# Nanobody design against the phosphocarrier protein FPr

Target, FPr from Planctomycetaceae (possibly a single domain): MSPIAHMSGTALISRPVKLNLAQGLHIRACSRVVALVGGFDGQMRIRYGNRSADASSMFDLMQLAALPGADLVLEGQGDGAEAVLDALERFFSQTSESAE

Starting nanobody (both chains numbered sequentially): QVQLVESGGGPVEAGGSLRLSCAASGRTFGIGLMAWFRQAPGKEREFLSVLKWSDGETSIADSVKGRFTMSRDPAKITVYLQMNGLKPEDTAVYYCAAFREVPGPNGRQRVVAIDWGQGTQVTVSS

A model of the two together, with the target as the first chain:
Amino acid sequence: MSPIAHMSGTALISRPVKLNLAQGLHIRACSRVVALVGGFDGQMRIRYGNRSADASSMFDLMQLAALPGADLVLEGQGDGAEAVLDALERFFSQTSESAE
Amino acid sequence: QVQLVESGGGPVEAGGSLRLSCAASGRTFGIGLMAWFRQAPGKEREFLSVLKWSDGETSIADSVKGRFTMSRDPAKITVYLQMNGLKPEDTAVYYCAAFREVPGPNGRQRVVAIDWGQGTQVTVSS
């Protein structure tokens, strides 16, 4: 039995990402994260330094207080995690949410 | 839709205290969170505190921790912000928000619907 027996849907995937949104992880950004994770049955977490948030939890996300330029780590596990991670990465790479 | 009405603002001297209220009405059965924000002229709306409706758990922003406390009255579907040790820098319009999760356009996505109150002015004189 391999200690790294990562099969499709069971692998823990970790992706460093920079928060390029001009207003950081503000309330509209948090609500967008919840929407992007919606329907995903696995686990999705966002780590900011020593703080961590369940990406499906608006309560957790609002407490991260990540500023523009923050170095975040996205952590995903479960079937479909790569697609959700891709969507989150694209979202955080944007510089503006258009005055939302 | 959720209707939110803030009250309890007004003028207060530095060092003083105020208790803000926000009563929710309308389609309130789906509210998962309620929160307080403030906005000073020319500045971005600032998060202050959030309350999880299911168990009353709260979180307070570091900038006001130790001075502000959030609480609720579940029978009245009302949240409160107790503000102590007020400073001129706390002068702002204070807003209440309610958060509901609703189905997205394709039915599989969760969308956070946010309803805002009209705001109540707090003015702290030096």
């Amino acid at each position: 039995m391999s200690p790294i027996a990562h099969m499709s849907g069971t692998a823990l995937i970790s992706r460093p990402v920079k928060l390029n949104l001009a207003q950081g992880l503000h309330i509209r950004a948090c609500s967008r994260v919840v929407a992007l994770v919606g329907g995903f049955d696995g686990q999705m977490r966002i780590r900011y330094g020593n703080r961590s948030a369940d990406a499906s939890s608006m309560f957790d996300l609002m407490q991260l207080a990540a500023l523009p330029g923050a170095d975040l780590v996205l952590e995903g596990q479960g079937d479909g995690a790569e697609a959700v991670l891709d969507a989150l990465e694209r979202f955080f790479s944007q510089t503006s949410e258009s005055a939302e | 839709q959720v209707q939110l009405v803030e009250s309890g603002g007004g003028p207060v001297e530095a060092g003083g205290s105020l208790r803000l209220s926000c009563a929710a009405s309308g389609r309130t059965f789906g509210i998962g969170l309620m929160a307080w924000f403030r906005q000073a002229p020319g500045k971005e709306r600032e998060f202050l505190s959030v309350l999880k409706w299911s168990d009353g758990e709260t979180s307070i922003a570091d900038s006001v921790k130790g001075r502000f406390t959030m609480s609720r009255d579940p029978a009245k579907i009302t949240v409160y912000l107790q503000m102590n040790g007020l400073k001129p820098e706390d002068t702002a319009v204070y807003y209440c928000a309610a958060f509901r999760e609703v189905p997205g356009p394709n039915g599989r996505q969760r969308v956070v619907a946010i309803d805002w109150g009209q705001g109540t002015q707090v003015t702290v004189s030096s």

All structures and binding effects here are computed predictions rather than measurements.

## The binder's CDR1 and CDR3

Trial 1. Is Ala35Val in the binder deleterious to binding of the target?

Prediction: Yes, severely. Ala35, in CDR1, only grazes the target's Met62, and with valine no reliable binding pose emerges. The branched side chain may be too bulky here. The starting nanobody remains the template, the best design so far, on which each trial builds.

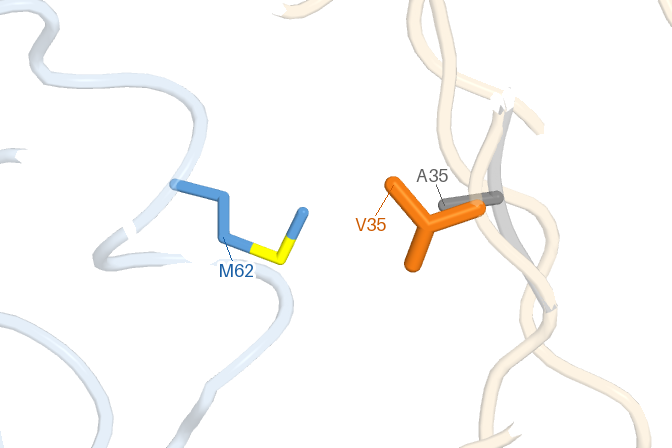
Ala35Val near the target's Met62, laid onto the template's pose, with the old side chain gray, the new one orange and target residues blue. Dashes in these pictures mark polar contacts in a single prediction; the text counts only contacts that most of the models share.

Trial 2. Is the Asn106Tyr/Arg108Lys variant an improvement on the template?

Prediction: Yes, an improvement. In CDR3, Asn106 has no stable contact, whereas tyrosine lies against the target's Gly39, Phe40 and Asp41. Arg108 forms a backbone-to-backbone hydrogen bond with Gly39; lysine instead rests against the target's Gly38 and Ser56 and hydrogen-bonds to the backbone of Phe40 and Gly42. Exposed loop backbone is a natural partner for a lysine amine.

The binder also repositions: its Val111 reaches the target's Met58, while its Ser59 and Val112 leave the target's Gln63 and Val34, respectively. Both mutations enter the template, their separate contributions unresolved.

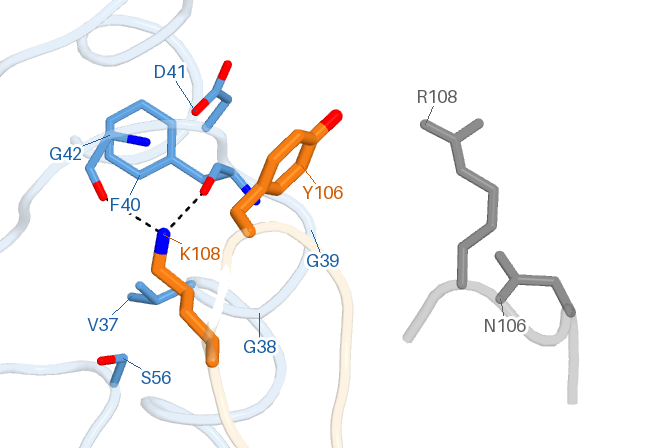
Asn106Tyr/Arg108Lys with the target's Val37 to Gly42 and Ser56, the old binder laid onto the new pose.

Trial 3. Would Tyr106Arg/Val111Trp be preferred over the template for engaging the target?

Prediction: No, the template binds far better. Arg106 gives up tyrosine's contacts with the target's Gly39 to Asp41, and Trp111 trades valine's contact with the target's Met58 for a glancing one with its Ala35. The pose moves, and the binder's Lys108 loses its hydrogen bonds, although its Ile114 gains contact with the target's Ile27. Either large side chain could be dislodging CDR3.

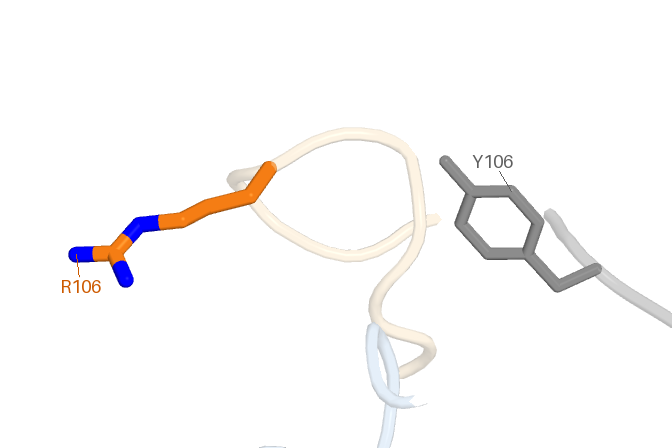
Tyr106Arg, with the old binder laid onto the new pose and no target residue near enough to draw.

## The binder's CDR2 and the flanks of CDR3

Trial 4. Would Ser59Gly/Glu101Gln help or hurt the interaction with the target?

Prediction: Help. The binder's Ser59, in CDR2, sits against the target's Phe59, while glycine only brushes Phe59 and Gln63. The binder's Val50 now reaches Gln63, perhaps because removing a side chain lets CDR2 settle differently. At CDR3 position 101, glutamate and glutamine both just skim the target's Met58, so contacts reveal no role for the lost charge. Both mutations are carried forward.

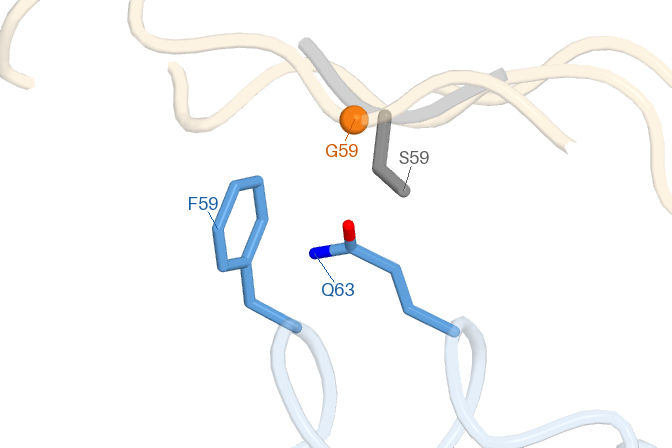
Ser59Gly beside the target's Phe59 and Gln63.

Trial 5. How does Ala113Asp change binding to the target?

Prediction: It leaves binding about as is. Neither residue at this CDR3 position makes a lasting contact with the target, which probably explains why the added charge matters so little. The template keeps alanine.

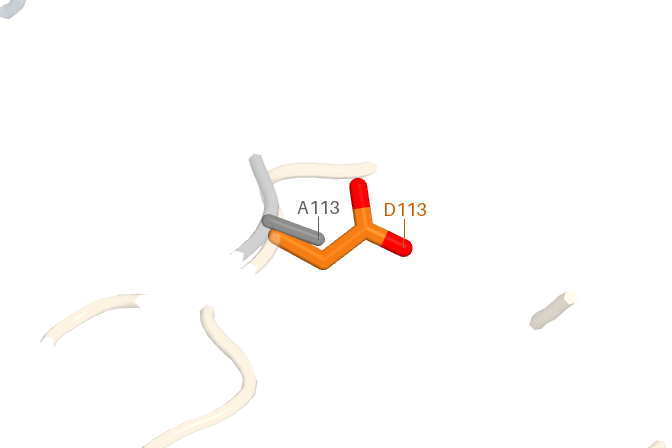
Ala113Asp, with no target residue near enough to draw.

Trial 6. Is Thr58Asp/Tyr106Phe deleterious to binding?

Prediction: No, it is neutral. The binder's position 58 stays on the fringe of the target's Phe59. Phe106 covers the target's Gly39, Phe40 and Asp41 just as tyrosine does, suggesting that the hydroxyl is dispensable. Neither mutation is kept.

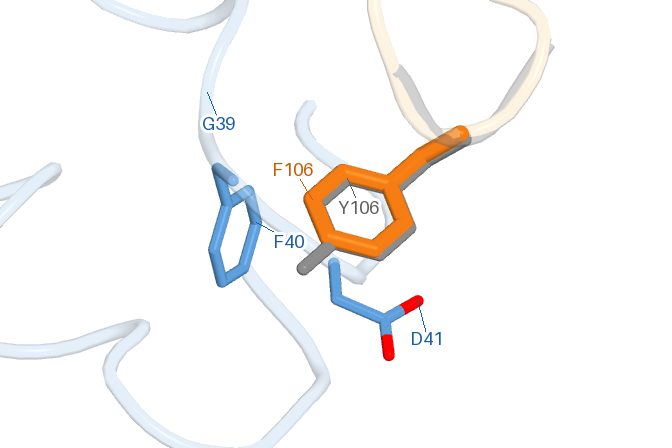
Tyr106Phe with the target's Gly39, Phe40 and Asp41.

## The target's hydrophobic patch and Gly39 loop

Trial 7. Does Phe99Ile improve on the template?

Prediction: Yes, it does. Both residues at this CDR3 position nestle among the target's Ile27, Met58 and Met62, a hydrophobic patch on its helices. With isoleucine, the binder's Val111 also meets the target's Ser31. The smaller, branched side chain may fit the patch while letting CDR3 lie closer. This mutation, tested alone, joins the template.

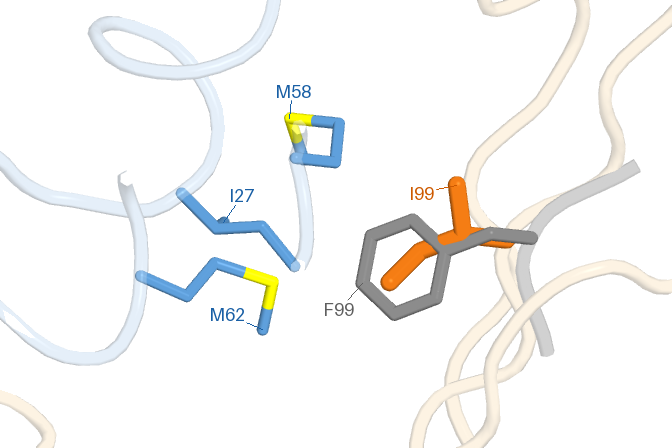
Phe99Ile among the target's Ile27, Met58 and Met62.

Trial 8. Would Val50Leu/Lys108Trp be preferred over the template?

Prediction: No, the template is strongly favored. In CDR2, Leu50 retains valine's contacts with the target's Phe59 and Met62 but not Gln63. Trp108 loses lysine's hydrogen bonds and merely grazes the target's Gly38 and Gly39.

As the pose changes, the binder's Tyr106 leaves the target's Gly39 and Phe40, and its Phe47 leaves Gln63. New contacts from the binder's Val112 to the target's Ser31 and Met58 do not compensate. A rigid indole is probably a poor substitute for lysine's flexible amine, though leucine may share the blame.

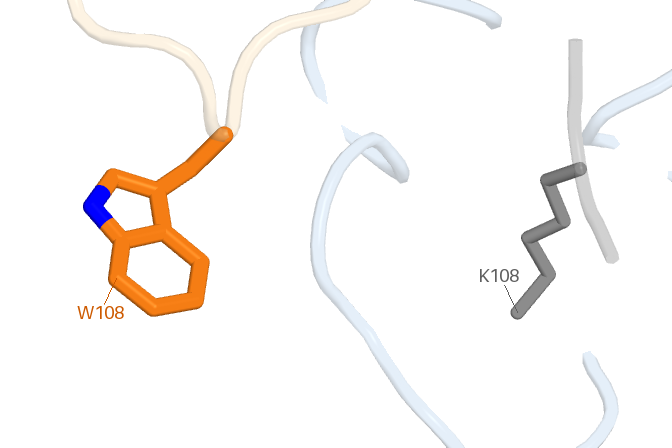
Lys108Trp, with the old binder laid onto the new pose and no target residue near enough to draw.

Trial 9. Would Val50Asn/Pro105Met help or hurt?

Prediction: Neither, really. Asn50 gives up valine's contact with the target's Met62 but stays against Phe59, hydrogen-bonding to its backbone and to Gln63. These polar bonds may offset the lost hydrophobic contacts, which include the binder's Ile99 with the target's Met58. In CDR3, Met105 skims the target's Gly38 and Gly39 as proline does. The template stands.

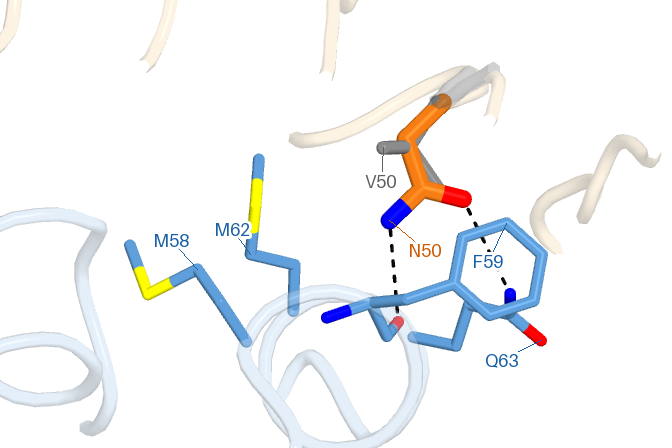
Val50Asn with the target's Met58, Phe59, Met62 and Gln63.

Trial 10. What does Pro105Lys do to binding?

Prediction: Very little. Lysine, like proline, remains at the margin of the target's Gly38 and Gly39, and the binder's Lys108 loses its Gly38 contact at no evident cost. Position 105 seems too peripheral to be selective, and proline stays.

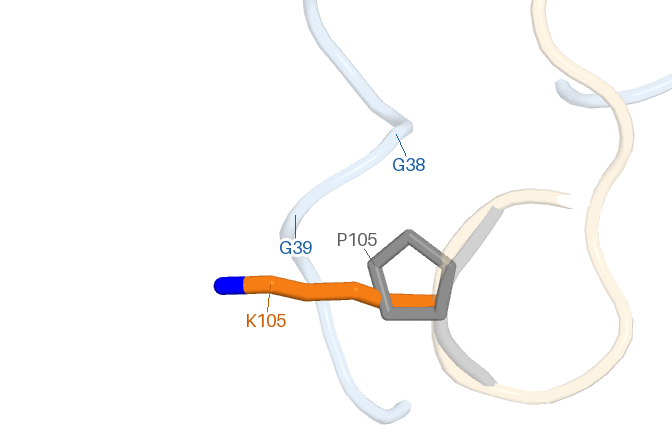
Pro105Lys near the target's Gly38 and Gly39.

Trial 11. Is Gln109Leu deleterious to binding?

Prediction: No, it makes no real difference. Both side chains at this CDR3 position only brush the target's Val34 and Ser56, so the extra hydrophobicity apparently finds little to bury against. The binder's Ile99 again loses the target's Met58 without a clear penalty. Glutamine is retained.

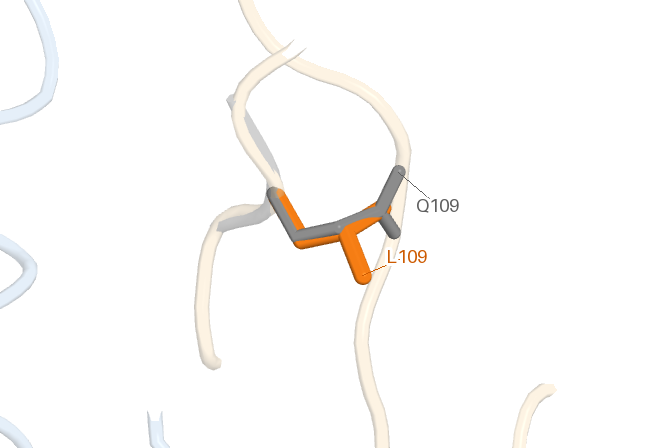
Gln109Leu, with no target residue near enough to draw.

Trial 12. Is Gln101Glu/Tyr106Asn, which restores two starting residues, an improvement on the template?

Prediction: No, roughly equal. Glu101 still only skims the target's Met58. Asn106 now hydrogen-bonds to the backbone of the target's Gly39 and Phe40 and rests against Asp41, apparently replacing the ring's contribution, while the binder's Lys108 slips off Gly38.

This hints that Lys108 and Gly59 are the more important halves of their earlier pairs, although neither is tested alone. The template is unchanged.

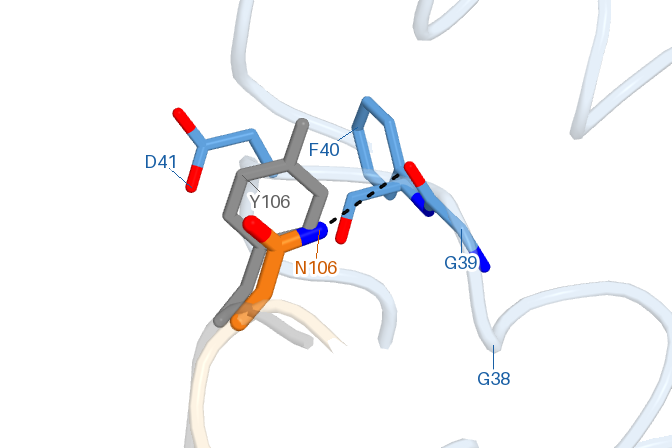
Tyr106Asn with the target's Gly38, Gly39, Phe40 and Asp41.

Trial 13. Would Ile99Phe/Lys108Ser be preferred for engaging the target?

Prediction: No, the template binds better. Phe99 meets the same target residues as isoleucine, but the contact between the binder's Val111 and the target's Ser31 disappears, mirroring trial 7. Ser108 hardly reaches the target's Gly38 and loses lysine's Ser56 contact and hydrogen bonds to Phe40 and Gly42. Serine is probably too short, but phenylalanine is already the less favored residue at 99 and could account for the decline.

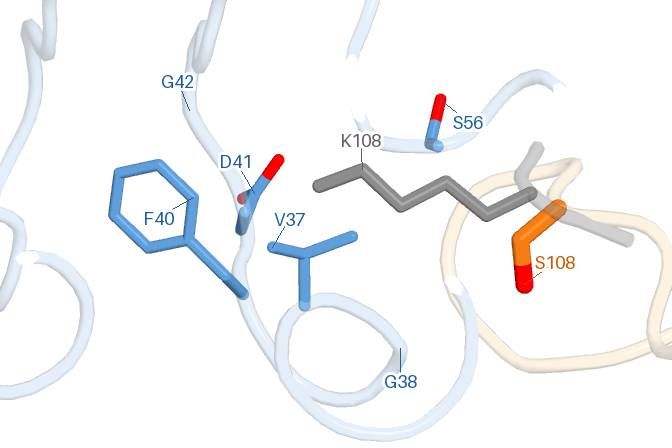
Lys108Ser with the target's Val37, Gly38, Phe40, Asp41, Gly42 and Ser56.

## Around the target's helices

Trial 14. Would Leu51Phe/Ile99Arg help or hurt the interaction?

Prediction: Hurt, badly. The variant has no dependable pose, so its contacts cannot be read. In the template, CDR2's Leu51 is marginal to the target's Phe59, whereas Ile99 lies among the target's Ile27, Met58 and Met62. Burying a charge in that greasy patch is the likelier problem, though the bulkier Phe51 could also disturb the binder.

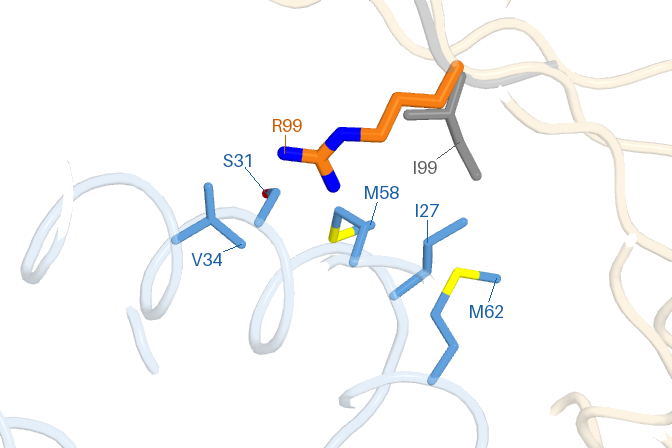
Ile99Arg laid onto the template's pose, with the target's Ile27, Ser31, Val34, Met58 and Met62.

Trial 15. How does Ile114Leu affect binding?

Prediction: Binding stays about the same. At this CDR3 position, leucine preserves isoleucine's contact with the target's Ile27 and adds one with its Arg28. Either aliphatic shape seems to serve, and the extra contact brings no clear gain, so isoleucine remains.

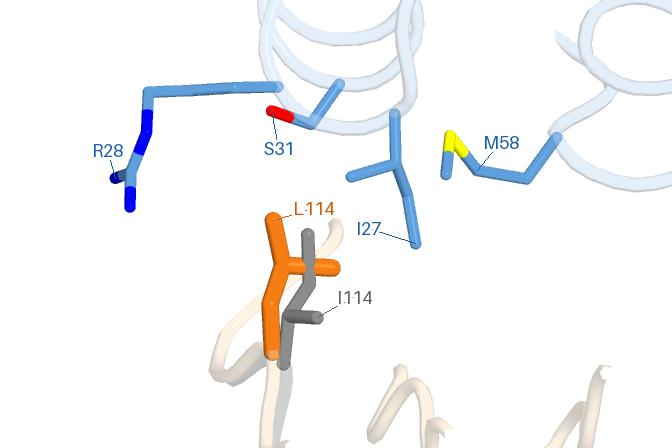
Ile114Leu with the target's Ile27, Arg28, Ser31 and Met58.

Trial 16. Is Leu33Ile/Pro105Gly deleterious to binding?

Prediction: No, it is neutral. In CDR1, Ile33 keeps leucine's contact with the target's Phe59 but loses Met58, which the binder's Ile99 and Val111 may cover well enough. Gly105 just grazes the target's Gly38, again suggesting a permissive position. Neither mutation is adopted.

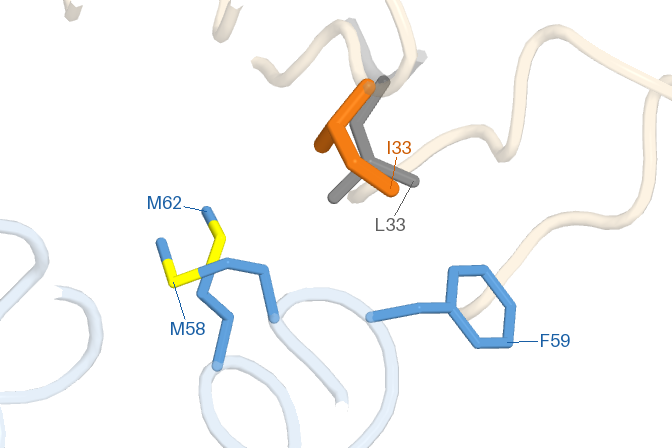
Leu33Ile with the target's Met58, Phe59 and Met62.

Trial 17. Does Glu57Lys/Thr58Val improve on the template?

Prediction: No, the two are about level. In CDR2, Lys57 leans on the target's Phe59 as glutamate does, and Val58 is as marginal as threonine. Tolerance of the charge reversal suggests that the ring meets mainly the side chain's hydrocarbon portion. The template is kept.

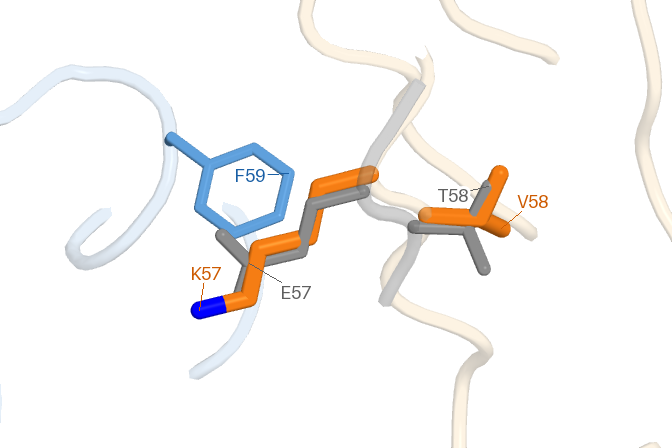
Glu57Lys/Thr58Val beside the target's Phe59.

Trial 18. Would Gly59Pro/Ile99Arg be preferred over the template?

Prediction: No, the template binds far better, and the variant has no trustworthy pose. Arginine again replaces the isoleucine facing the target's Ile27, Met58 and Met62, strengthening the suspicion that this patch rejects a charge. Proline could separately distort the CDR2 backbone where glycine brushes the target's Phe59 and Gln63.

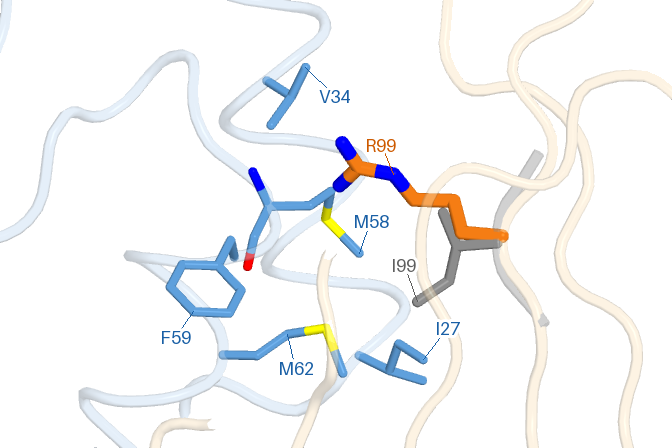
Ile99Arg laid onto the template's pose, with the target's Ile27, Val34, Met58, Phe59 and Met62.

Trial 19. Would Gly59Ala/Tyr106Phe help or hurt?

Prediction: Neither. The binder's Ala59 makes fuller contact than glycine with the target's Phe59 and Gln63, while its Val50 loses Gln63, possibly an even exchange. Phe106 again keeps tyrosine's contacts with the target's Gly39 to Asp41. The template stays as it is.

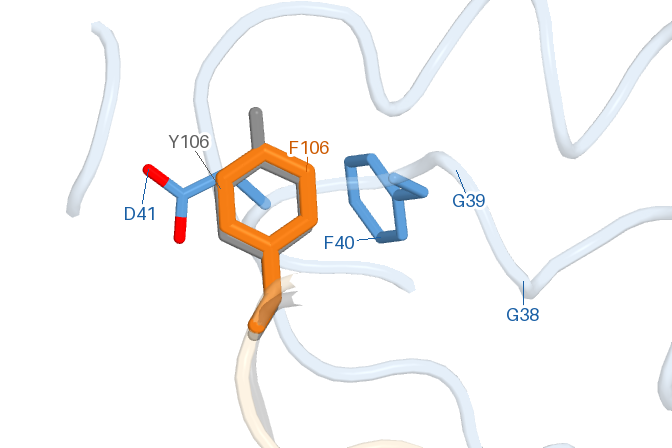
Tyr106Phe with the target's Gly38, Gly39, Phe40 and Asp41.

## The whole interface

The best design overall is the template from trial 7, carrying Ser59Gly/Phe99Ile/Glu101Gln/Asn106Tyr/Arg108Lys. It is predicted to bind far better than the starting nanobody, with a confidently modelled interface.

Final nanobody: QVQLVESGGGPVEAGGSLRLSCAASGRTFGIGLMAWFRQAPGKEREFLSVLKWSDGETGIADSVKGRFTMSRDPAKITVYLQMNGLKPEDTAVYYCAAIRQVPGPYGKQRVVAIDWGQGTQVTVSS

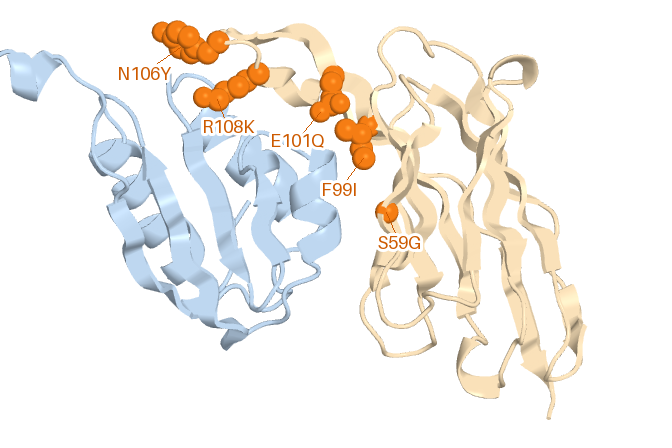
The final complex, with the target pale blue, the binder pale orange and side chains that differ from the start as orange spheres.

What does FPr want from a binder?

The predictions favor hydrophobic cover for the target's Ile27, Met58, Phe59 and Met62. Binder position 99 is central, with isoleucine preferred to phenylalanine. The binder's Leu33, Phe37, Phe47, Val50, Val111, Ile114 and Trp116 complete the cover, while its Lys52 and Glu57 flank the target's Phe59. At the rim, the binder's Asp62 forms a salt bridge with the target's Arg51, though no trial tests it.

At the target's Gly39 to Gly42 loop, they favor lysine at binder position 108 to reach the backbone, and either an aromatic ring or a hydrogen-bonding asparagine at 106. Near the target's Gln63, glycine or alanine suits binder position 59, and asparagine appears able to replace valine at 50. Binder positions 57, 58, 101, 105, 109 and 113 accept the substitutions tried with little predicted effect.

The predictions argue against valine at binder position 35 and arginine at 99, although the latter appears only in paired mutations. Also suspect, but never isolated, are tryptophan or serine at 108, arginine at 106, tryptophan at 111, proline at 59, leucine at 50 and phenylalanine at 51.